# A nanobody against the phosphonate metabolism protein PhnP

The target is PhnP from Pseudomonadota: MTTFTFLGTGSSSQVPVYNCDCPACQRARSDESWVRRPCSAMLENTHGKWLIDSGLMDLTTRFAPHELKGILQTHYHADHAQGLLHLRWGVGLKIPVYGPIDEVGFADLYKNSGILDFQPGFSPFDTQRFPDFSVMAIPLQHSKPTVGYLISTFAGENLAYLTDTCGLADDVMQFLSALPLKYAIVDCSYPPATQPRNHNDLTQALAILAQLSPEQGFLTHIDHRVDAYLMEYPEALPPDVYLAKDGMQLVL

Starting nanobody, numbered sequentially rather than by an antibody scheme: EVQLVESGGGLVQPGGSLRLSCAASGFSISSYYMAWFRQAPGKEREFVAESPKPGITDYGASVVGRFTMSRDDSKNTVYLQMNSLRAEDTAVYYCAARTATDRSDEYPYWGQGTLVTVSS

This is the structural model for those sequences.
């Protein structure tokens, strides 16, 4: 059995946003279940744990030694890689780090990698096999080199993790739409009809999910303005589309 | 008549485990968000977990990694597996149900609760 856990579901500003008094940020201050940490996730099976993005600052306390079998970066913006700044200084082990081709990476991590074992970057649609599942790198549309991940269990269940992006290219949409997707997870950073450049608004995210037609769809990379909108309009999500929250778990 | 009946509560030592059950009658849970809440004496009711469908679960921050919620829609029953129990987990545990169109903080259906005591 493979499980997928949302570790963080927020945008770069997180929720609550520093010094923001909007209803969503007030709710998150009074109810920790609405806090949104940097966008990240984890896969787990009987063979270990695999981290998707590394923006959480508590990675050294979150994983026991040797429990973390690999790291899958979507891209190297700070909120997706900053936790590596501490983790790299571990001792006595190596952790493979996968991700898109990116000559720059983040900060000085390539020069001073420590226990991080950076692998050759993925070309579009490259695959990597792990115990009991594989991933395929899905090219995404973002301001840095960015991939999403199509996660396929050997029993045939598919999860598409599509953050960070503004829309999907036609060839990506055609490819993913042809697959039976148990879950699809899409970047949703803005309220409806805001037409952003680097992330989806709710209108775009729902259109992507409708076209992909997964059994269940999920919105992640949530900004406080999206939370505030859905507090007012909870019925805005169609059936079988859910708003992800930190700690939410999916069984593949 | 809609009913939710919890069972499986009791006394357990710190570090121990318990499994709670909630049997639903008068409706099919397959169309419902099923949830667990708890309330310690003198405290406000606290969210524990919610599941809209088998295989999808949202956890409260205080229990993530220790508690596992599951549901068996064919038996009209939900479960809460509680591991690594702490004194702070002492509470009455409630099963609750809502639909997708109910607000996430408004549950129209509740069980009577089952007491869990974590004490050496």
């Amino acid at each position: 059995m493979t499980t997928f856990t949302f570790l963080g579901t927020g945008s770069s500003s997180q929720v609550p946003v520093y010094n923001c008094d909007c209803p969503a940020c007030q709710r998150a201050r009074s109810d920790e279940s609405w806090v949104r940490r940097p966008c990240s996730a984890m896969l787990e099976n009987t063979h270990g744990k695999w981290l998707i993005d590394s923006g959480l600052m508590d990675l050294t306390t979150r994983f026991a030694p040797h429990e973390l079998k690999g790291i899958l970066q979507t891209h190297y913006h700070a909120d997706h890689a900053q936790g590596l700044l501490h983790l790299r200084w571990g001792v006595g082990l190596k952790i493979p780090v996968y991700g898109p081709i990116d000559e720059v990476g983040f900060a000085d991590l390539y020069k001073n990698s420590g226990i991080l074992d950076f692998q050759p970057g993925f070309s579009p649609f490259d695959t990597q096999r792990f115990p009991d599942f594989s991933v395929m790198a899905i090219p995404l549309q973002h301001s840095k080199p960015t991939v999403g991940y199509l996660i396929s269990t050997f029993a045939g269940e598919n999860l598409a993790y599509l953050t960070d992006t503004c829309g999907l290219a036609d060839d990506v949409m055609q490819f993913l739409s042809a697959l039976p997707l148990k879950y699809a997870i899409v970047d949703c950073s803005y309220p409806p009809a805001t037409q952003p450049r680097n992330h989806n608004d709710l209108t775009q995210a729902l259109a992507i999910l409708a076209q992909l037609s997964p059994e269940q769809g999920f919105l992640t990379h949530i900004d406080h303005r999206v939370d505030a909108y859905l507090m007012e309009y909870p019925e805005a999500l169609p059936p079988d589309v859910y708003l992800a929250k930190d700690g939410m778990q999916l069984v593949l | 008549e809609v009913q939710l009946v919890e069972s499986g509560g009791g006394l357990v030592q710190p570090g121990g485990s318990l499994r709670l059950s909630c049997a639903a009658s008068g409706f099919s849970i397959s169309s419902y968000y099923m949830a667990w809440f708890r309330q310690a004496p003198g405290k406000e009711r606290e969210f524990v977990a919610e599941s809209p469908k088998p295989g999808i679960t949202d956890y409260g921050a205080s229990v993530v990694g220790r508690f596992t919620m599951s549901r068996d829609d064919s038996k009209n029953t939900v479960y809460l597996q509680m591991n690594s129990l702490r004194a702070e987990d002492t509470a009455v545990y409630y099963c609750a149900a809502r639909t997708a169109t109910d607000r996430s903080d408004e549950y129209p259906y509740w069980g009577q609760g089952t007491l869990v005591t974590v004490s050496s």

All structures and binding changes here come from a prediction model's assessment of each variant's interface, not from measurement.

## 1. T57V

Binder Thr57, in CDR2, forms a backbone-to-backbone hydrogen bond with target Gln249. The edit is predicted to be helpful, and Val57 joins the working design.

The hydrogen bond remains, so the contacts do not explain the gain. Valine keeps threonine's branched shape and readily adopts an extended backbone, which may suit pairing with this target strand.

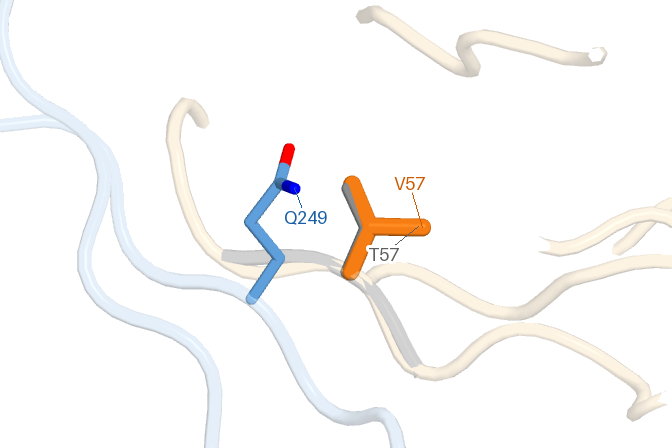
T57V beside target Gln249, with the old side chain in gray, the new one in orange and the target in blue. Each close-up shows one of several predicted models, with close polar atoms joined by dashes; the description keeps to bonds found in a majority of the models.

## 2. D58F + S104I

Binder Asp58, in CDR2, forms a salt bridge with target Lys245 and lies against Met248, while binder Ser104, in CDR3, grazes target Trp34. The pair ranks far lower and is dropped.

Phe58 touches target Ser33, Lys245 and Met248 but cannot form the salt bridge. Ile104 rests on Trp34, and binder Asp105 comes near the like-charged target Asp31. Added bulk or repulsion could be responsible, and neither edit can be blamed alone.

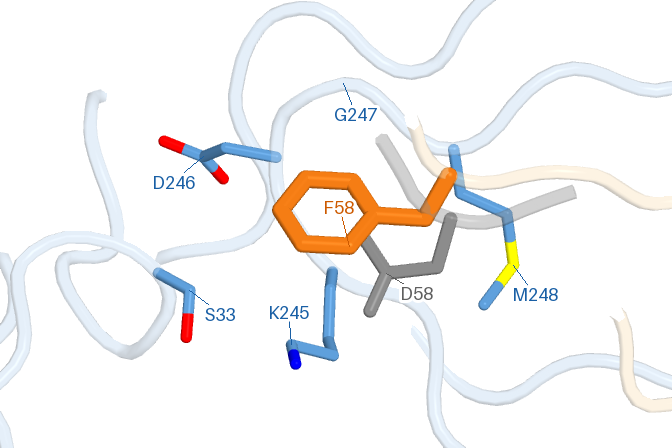
D58F with target Ser33, Lys245 and Met248.

## 3. G55Y

Binder Gly55, in CDR2, makes a backbone hydrogen bond with target Val251. Tyrosine here is predicted to be highly deleterious, so glycine stays.

The model cannot place this variant reliably, leaving no contacts to interpret. A large ring may be hard to accommodate so close to the target strand.

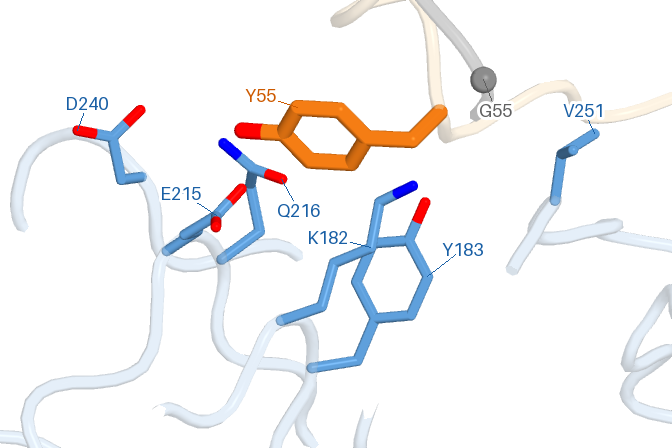
G55Y overlaid on the working design's pose, near target Lys182, Tyr183 and Val251.

## 4. Y59R

Binder Tyr59, in CDR2, only brushes target Gly247 and Gln249. The calculation disfavors the edit, and it is not kept.

Arg59 makes similarly faint contacts and also grazes target Thr5. It appears to bring flexibility and charge without finding an acidic partner.

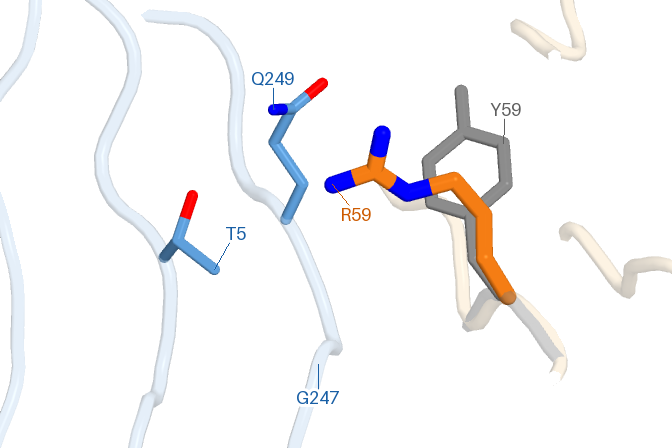
Y59R with target Thr5, Gly247 and Gln249.

## 5. D58A + T99G

Binder Asp58 engages target Lys245 and Met248, whereas Thr99, in CDR3, has no consistent contact with the target. Together the edits are predicted to be neutral, and the working design is unchanged.

Ala58 touches only Met248, and Gly99 makes no lasting contact. Elsewhere, binder Phe47 meets target Ser33, binder Tyr59 forms a backbone hydrogen bond with target Gly247, and binder Arg103 bonds to the backbone of target Met231. The salt bridge seems dispensable, though these additions may offset its loss.

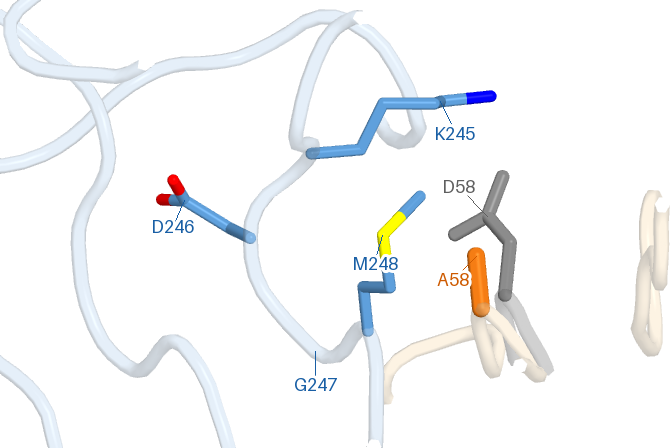
D58A with target Lys245 and Met248.

## 6. D58E

This edit lengthens binder Asp58, the partner of target Lys245 and Met248, while preserving its charge. The result is a large predicted loss, and Asp58 is retained.

No trustworthy binding arrangement emerges. Since both glutamate and the phenylalanine variant fare badly while the alanine variant holds level, size may matter more here than charge.

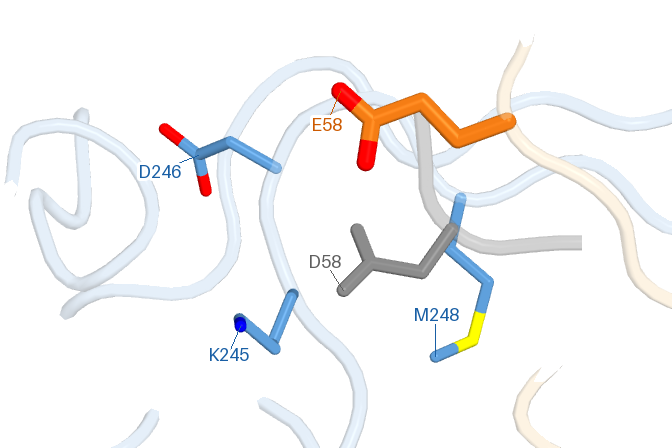
D58E with target Lys245, Asp246 and Met248.

## 7. G55D + S104A

Binder Gly55 holds target Val251 through its backbone, and binder Ser104 lightly touches target Trp34. The pair is strongly favored by the calculation, and both edits enter the working design.

Asp55 keeps the backbone bond, leans on Val251 and adds a salt bridge to target Lys182. Ala104 settles against Trp34. The Phe47 contact and Tyr59 backbone bond seen in step 5 reappear, and binder Thr101 reaches target Glu235. A short acid facing lysine and a methyl group facing an aromatic ring are both plausible sources of the gain, but their shares cannot be separated.

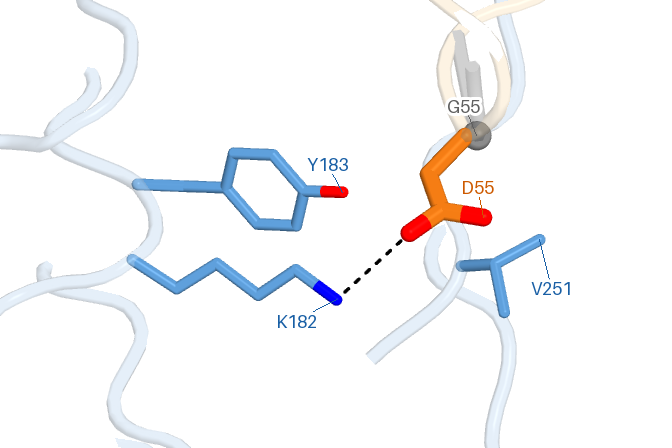
G55D with target Lys182, Tyr183 and Val251.

## 8. Y33F

Binder Tyr33, in CDR1, rests against target Tyr242. Removing its hydroxyl is predicted to be harmless but offers no advantage, so tyrosine stays.

Phe33 makes the same contact, suggesting that the ring does the work.

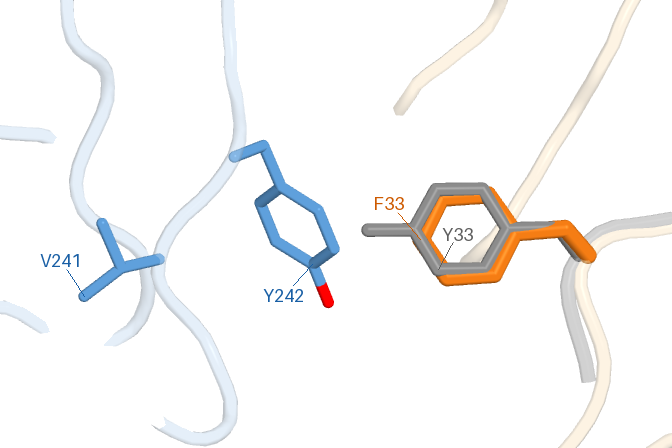
Y33F with target Val241 and Tyr242.

## 9. D55P

Binder Asp55 pairs with target Lys182 and both touches and hydrogen-bonds to Val251. Proline ranks much lower and is discarded.

The predicted placement becomes uncertain. Proline has no charge and no backbone NH, and it restricts the chain's shape, so it could disrupt both the salt bridge and the strand pairing.

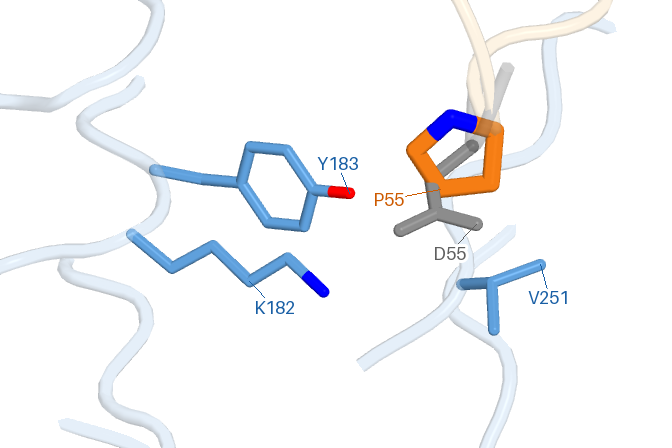
D55P overlaid on the working design's pose, near target Lys182, Tyr183 and Val251.

## 10. Y33V

This edit replaces binder Tyr33, the neighbor of target Tyr242, with a smaller aliphatic residue. It is predicted to be very harmful, and the working design keeps Tyr33.

Val33 no longer holds any contact with the target. Binder Ile56 gains one with target Tyr183, but binder Tyr59 loses its bond to target Gly247. Given that phenylalanine is tolerated, the position probably needs a ring's reach and flat surface.

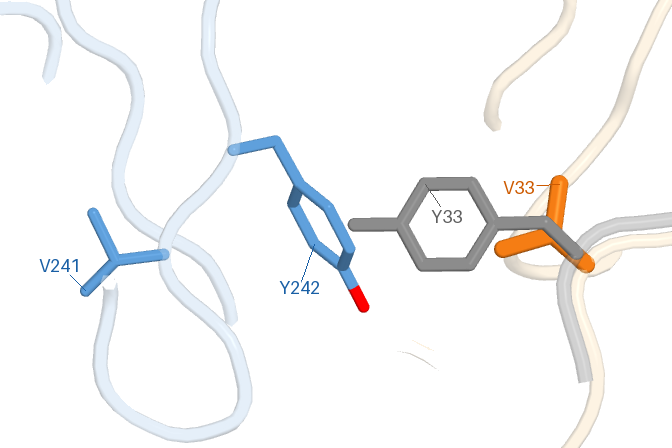
Y33V with target Val241 and Tyr242.

## 11. I56V

Binder Ile56, in CDR2, sits among target Gln216, Phe218, Tyr242, Met248 and Leu250. Shortening it by one carbon is heavily disfavored, so isoleucine remains.

The model finds no dependable pose. Valine may underfill this largely hydrophobic pocket, although there are no contacts to confirm that.

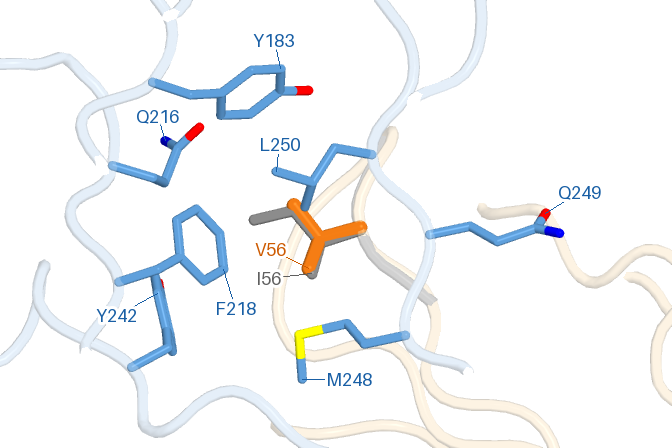
I56V among target Gln216, Phe218, Tyr242, Met248 and Leu250.

## 12. D58T

Binder Asp58 still bridges to target Lys245 and touches Met248. Threonine is predicted to be beneficial and is carried forward.

Thr58 gives up the salt bridge and contacts only Met248. Its compact, branched side chain may suit the extended backbone and offer methionine a small nonpolar surface. This agrees with the alanine variant's tolerance of the lost charge.

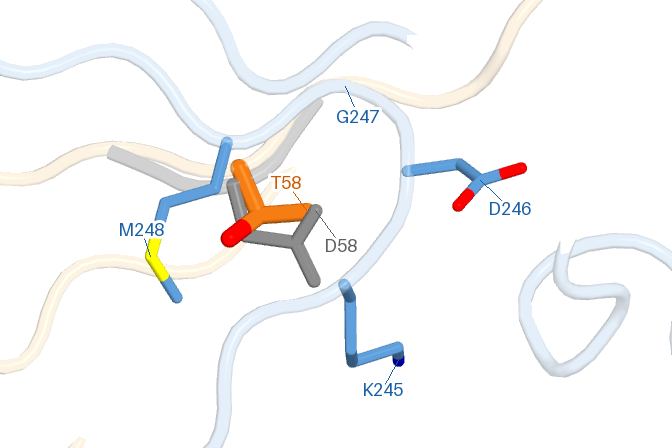
D58T with target Lys245 and Met248.

## 13. I56L

Binder Ile56 occupies the pocket formed by target Gln216, Phe218, Tyr242, Met248 and Leu250. Its isomer leucine brings a large predicted loss and is set aside.

Leu56 keeps the hydrophobic neighbors but loses Gln216, which binder Lys53 now touches. The salt bridge from binder Asp55 to target Lys182 also disappears. Taken with valine, this suggests that the pocket selects for both volume and branching pattern.

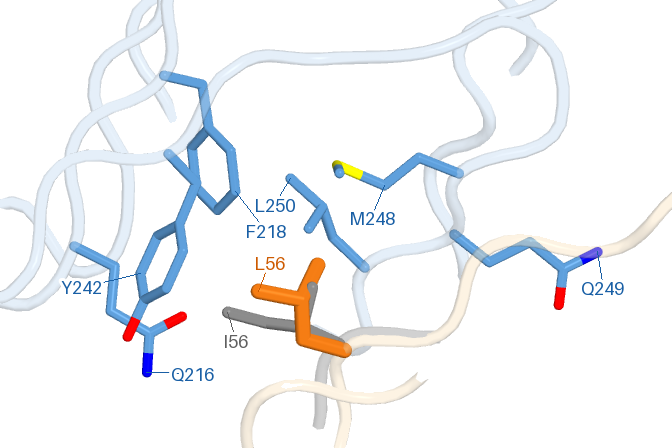
I56L among target Gln216, Phe218, Tyr242, Met248 and Leu250.

## 14. V57W

Binder Val57 makes a backbone hydrogen bond with target Gln249. The tryptophan variant ranks far lower, so Val57 stays.

That bond survives, but the surrounding interface loosens. Binder Lys53 loses its salt bridge to target Asp240, binder Ile56 leaves target Gln216, and binder Tyr59 loses its bond to target Gly247. The bulky indole probably shifts CDR2 in a way that compact threonine and valine do not.

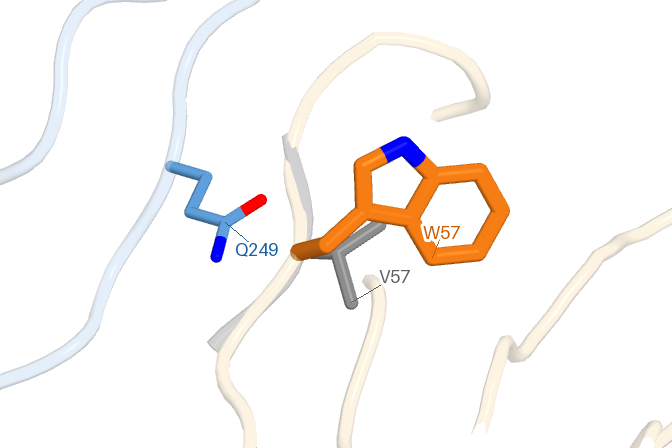
V57W beside target Gln249.

## 15. Y59R

The edit from step 4 now meets a different setting, with binder Tyr59 bonded to the backbone of target Gly247 and resting on Gln249. It is predicted to be harmful here too, and tyrosine is kept.

Arg59 only skims target Asp246, Gly247 and Gln249, forming no salt bridge. Binder Lys53 parts from target Asp240, and binder Ile56 from target Gln216. The tyrosine ring may steady this end of CDR2 better than a flexible chain can.

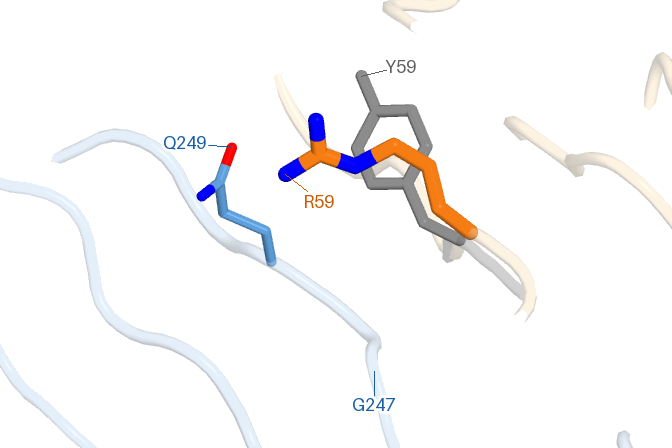
Y59R with target Gly247 and Gln249.

## 16. R103D

Binder Arg103, in CDR3, lies along target Met231 and hydrogen-bonds to its backbone. The calculation strongly disfavors the charge reversal, which is not adopted.

Asp103 falls out of regular contact, and binder Asp105 loses both its salt bridge with target Arg27 and its contact with Trp34. Aspartate lacks arginine's reach and cannot donate the hydrogen bond, so the edit probably unseats this stretch of CDR3.

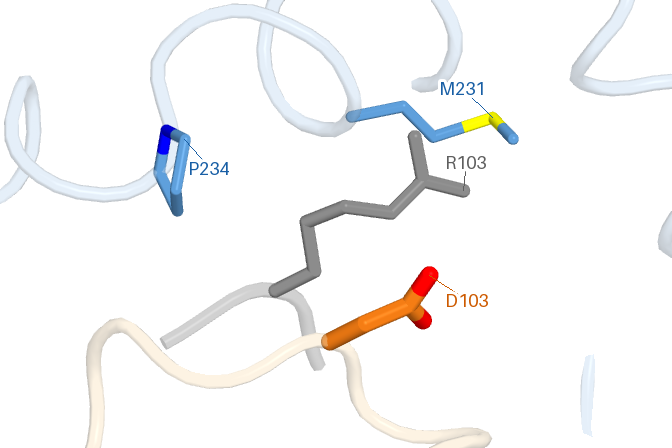
R103D with target Met231 and Pro234.

## 17. T58N

Binder Thr58 rests against target Met248. Asparagine is predicted to be strongly deleterious, and Thr58 is retained.

Asn58 keeps that contact and adds a hydrogen bond to the Met248 backbone, while binder Arg103 no longer lies against target Met231. The contacts do not readily explain so large a loss. Asparagine is close to the tolerated aspartate in size, so bulk alone cannot account for the preferences at this position.

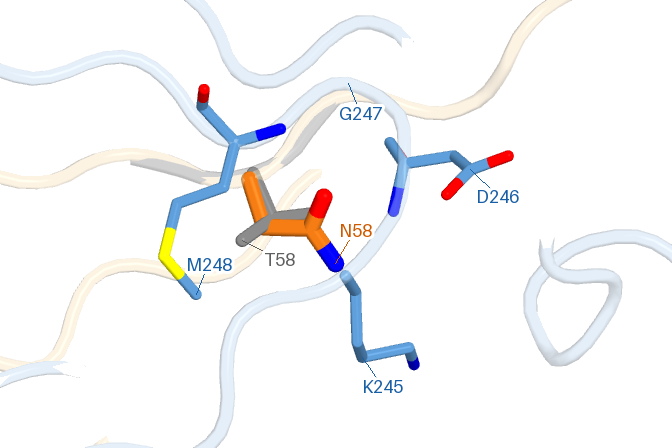
T58N with target Lys245, Gly247 and Met248.

## The final design and what PhnP wants

The best design carries G55D + T57V + D58T + S104A. It ranks far higher than the start, and its interface is predicted with confidence.

Final sequence: EVQLVESGGGLVQPGGSLRLSCAASGFSISSYYMAWFRQAPGKEREFVAESPKPDIVTYGASVVGRFTMSRDDSKNTVYLQMNSLRAEDTAVYYCAARTATDRADEYPYWGQGTLVTVSS

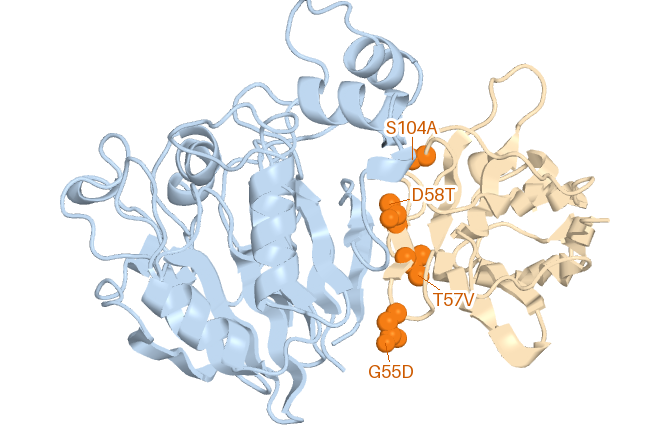
The final complex, with the target in pale blue, the binder in pale orange and side chains that differ from the start as orange spheres.

The predictions favor a binder whose CDR2 runs along the target's C-terminal strand, with positions 55, 57 and 59 making backbone hydrogen bonds to target Val251, Gln249 and Gly247. Binder position 56 should be isoleucine, filling the pocket around target Phe218, Tyr242, Met248 and Leu250. Compact, branched residues do best beside it, with valine at 57 and threonine at 58, and a salt bridge to target Lys245 is unnecessary. Tyrosine is preferred to arginine at 59. Binder Asp55 and Lys53 complement target Lys182 and Asp240, though Asp55's benefit is seen only together with Ala104.

Outside CDR2, the calculation favors an aromatic ring at binder position 33 against target Tyr242. CDR3 supplies a second patch, with Arg103 on target Met231, Ala104 on target Trp34 and Asp105 paired with target Arg27.

The binder changes predicted to do most harm are tyrosine or proline at 55, valine or leucine at 56, tryptophan at 57, glutamate or asparagine at 58, valine at 33, aspartate at 103, and the combination of Phe58 with Ile104. Even conservative swaps in CDR2 can carry a large predicted cost, and an extra hydrogen bond is no guarantee of a predicted gain.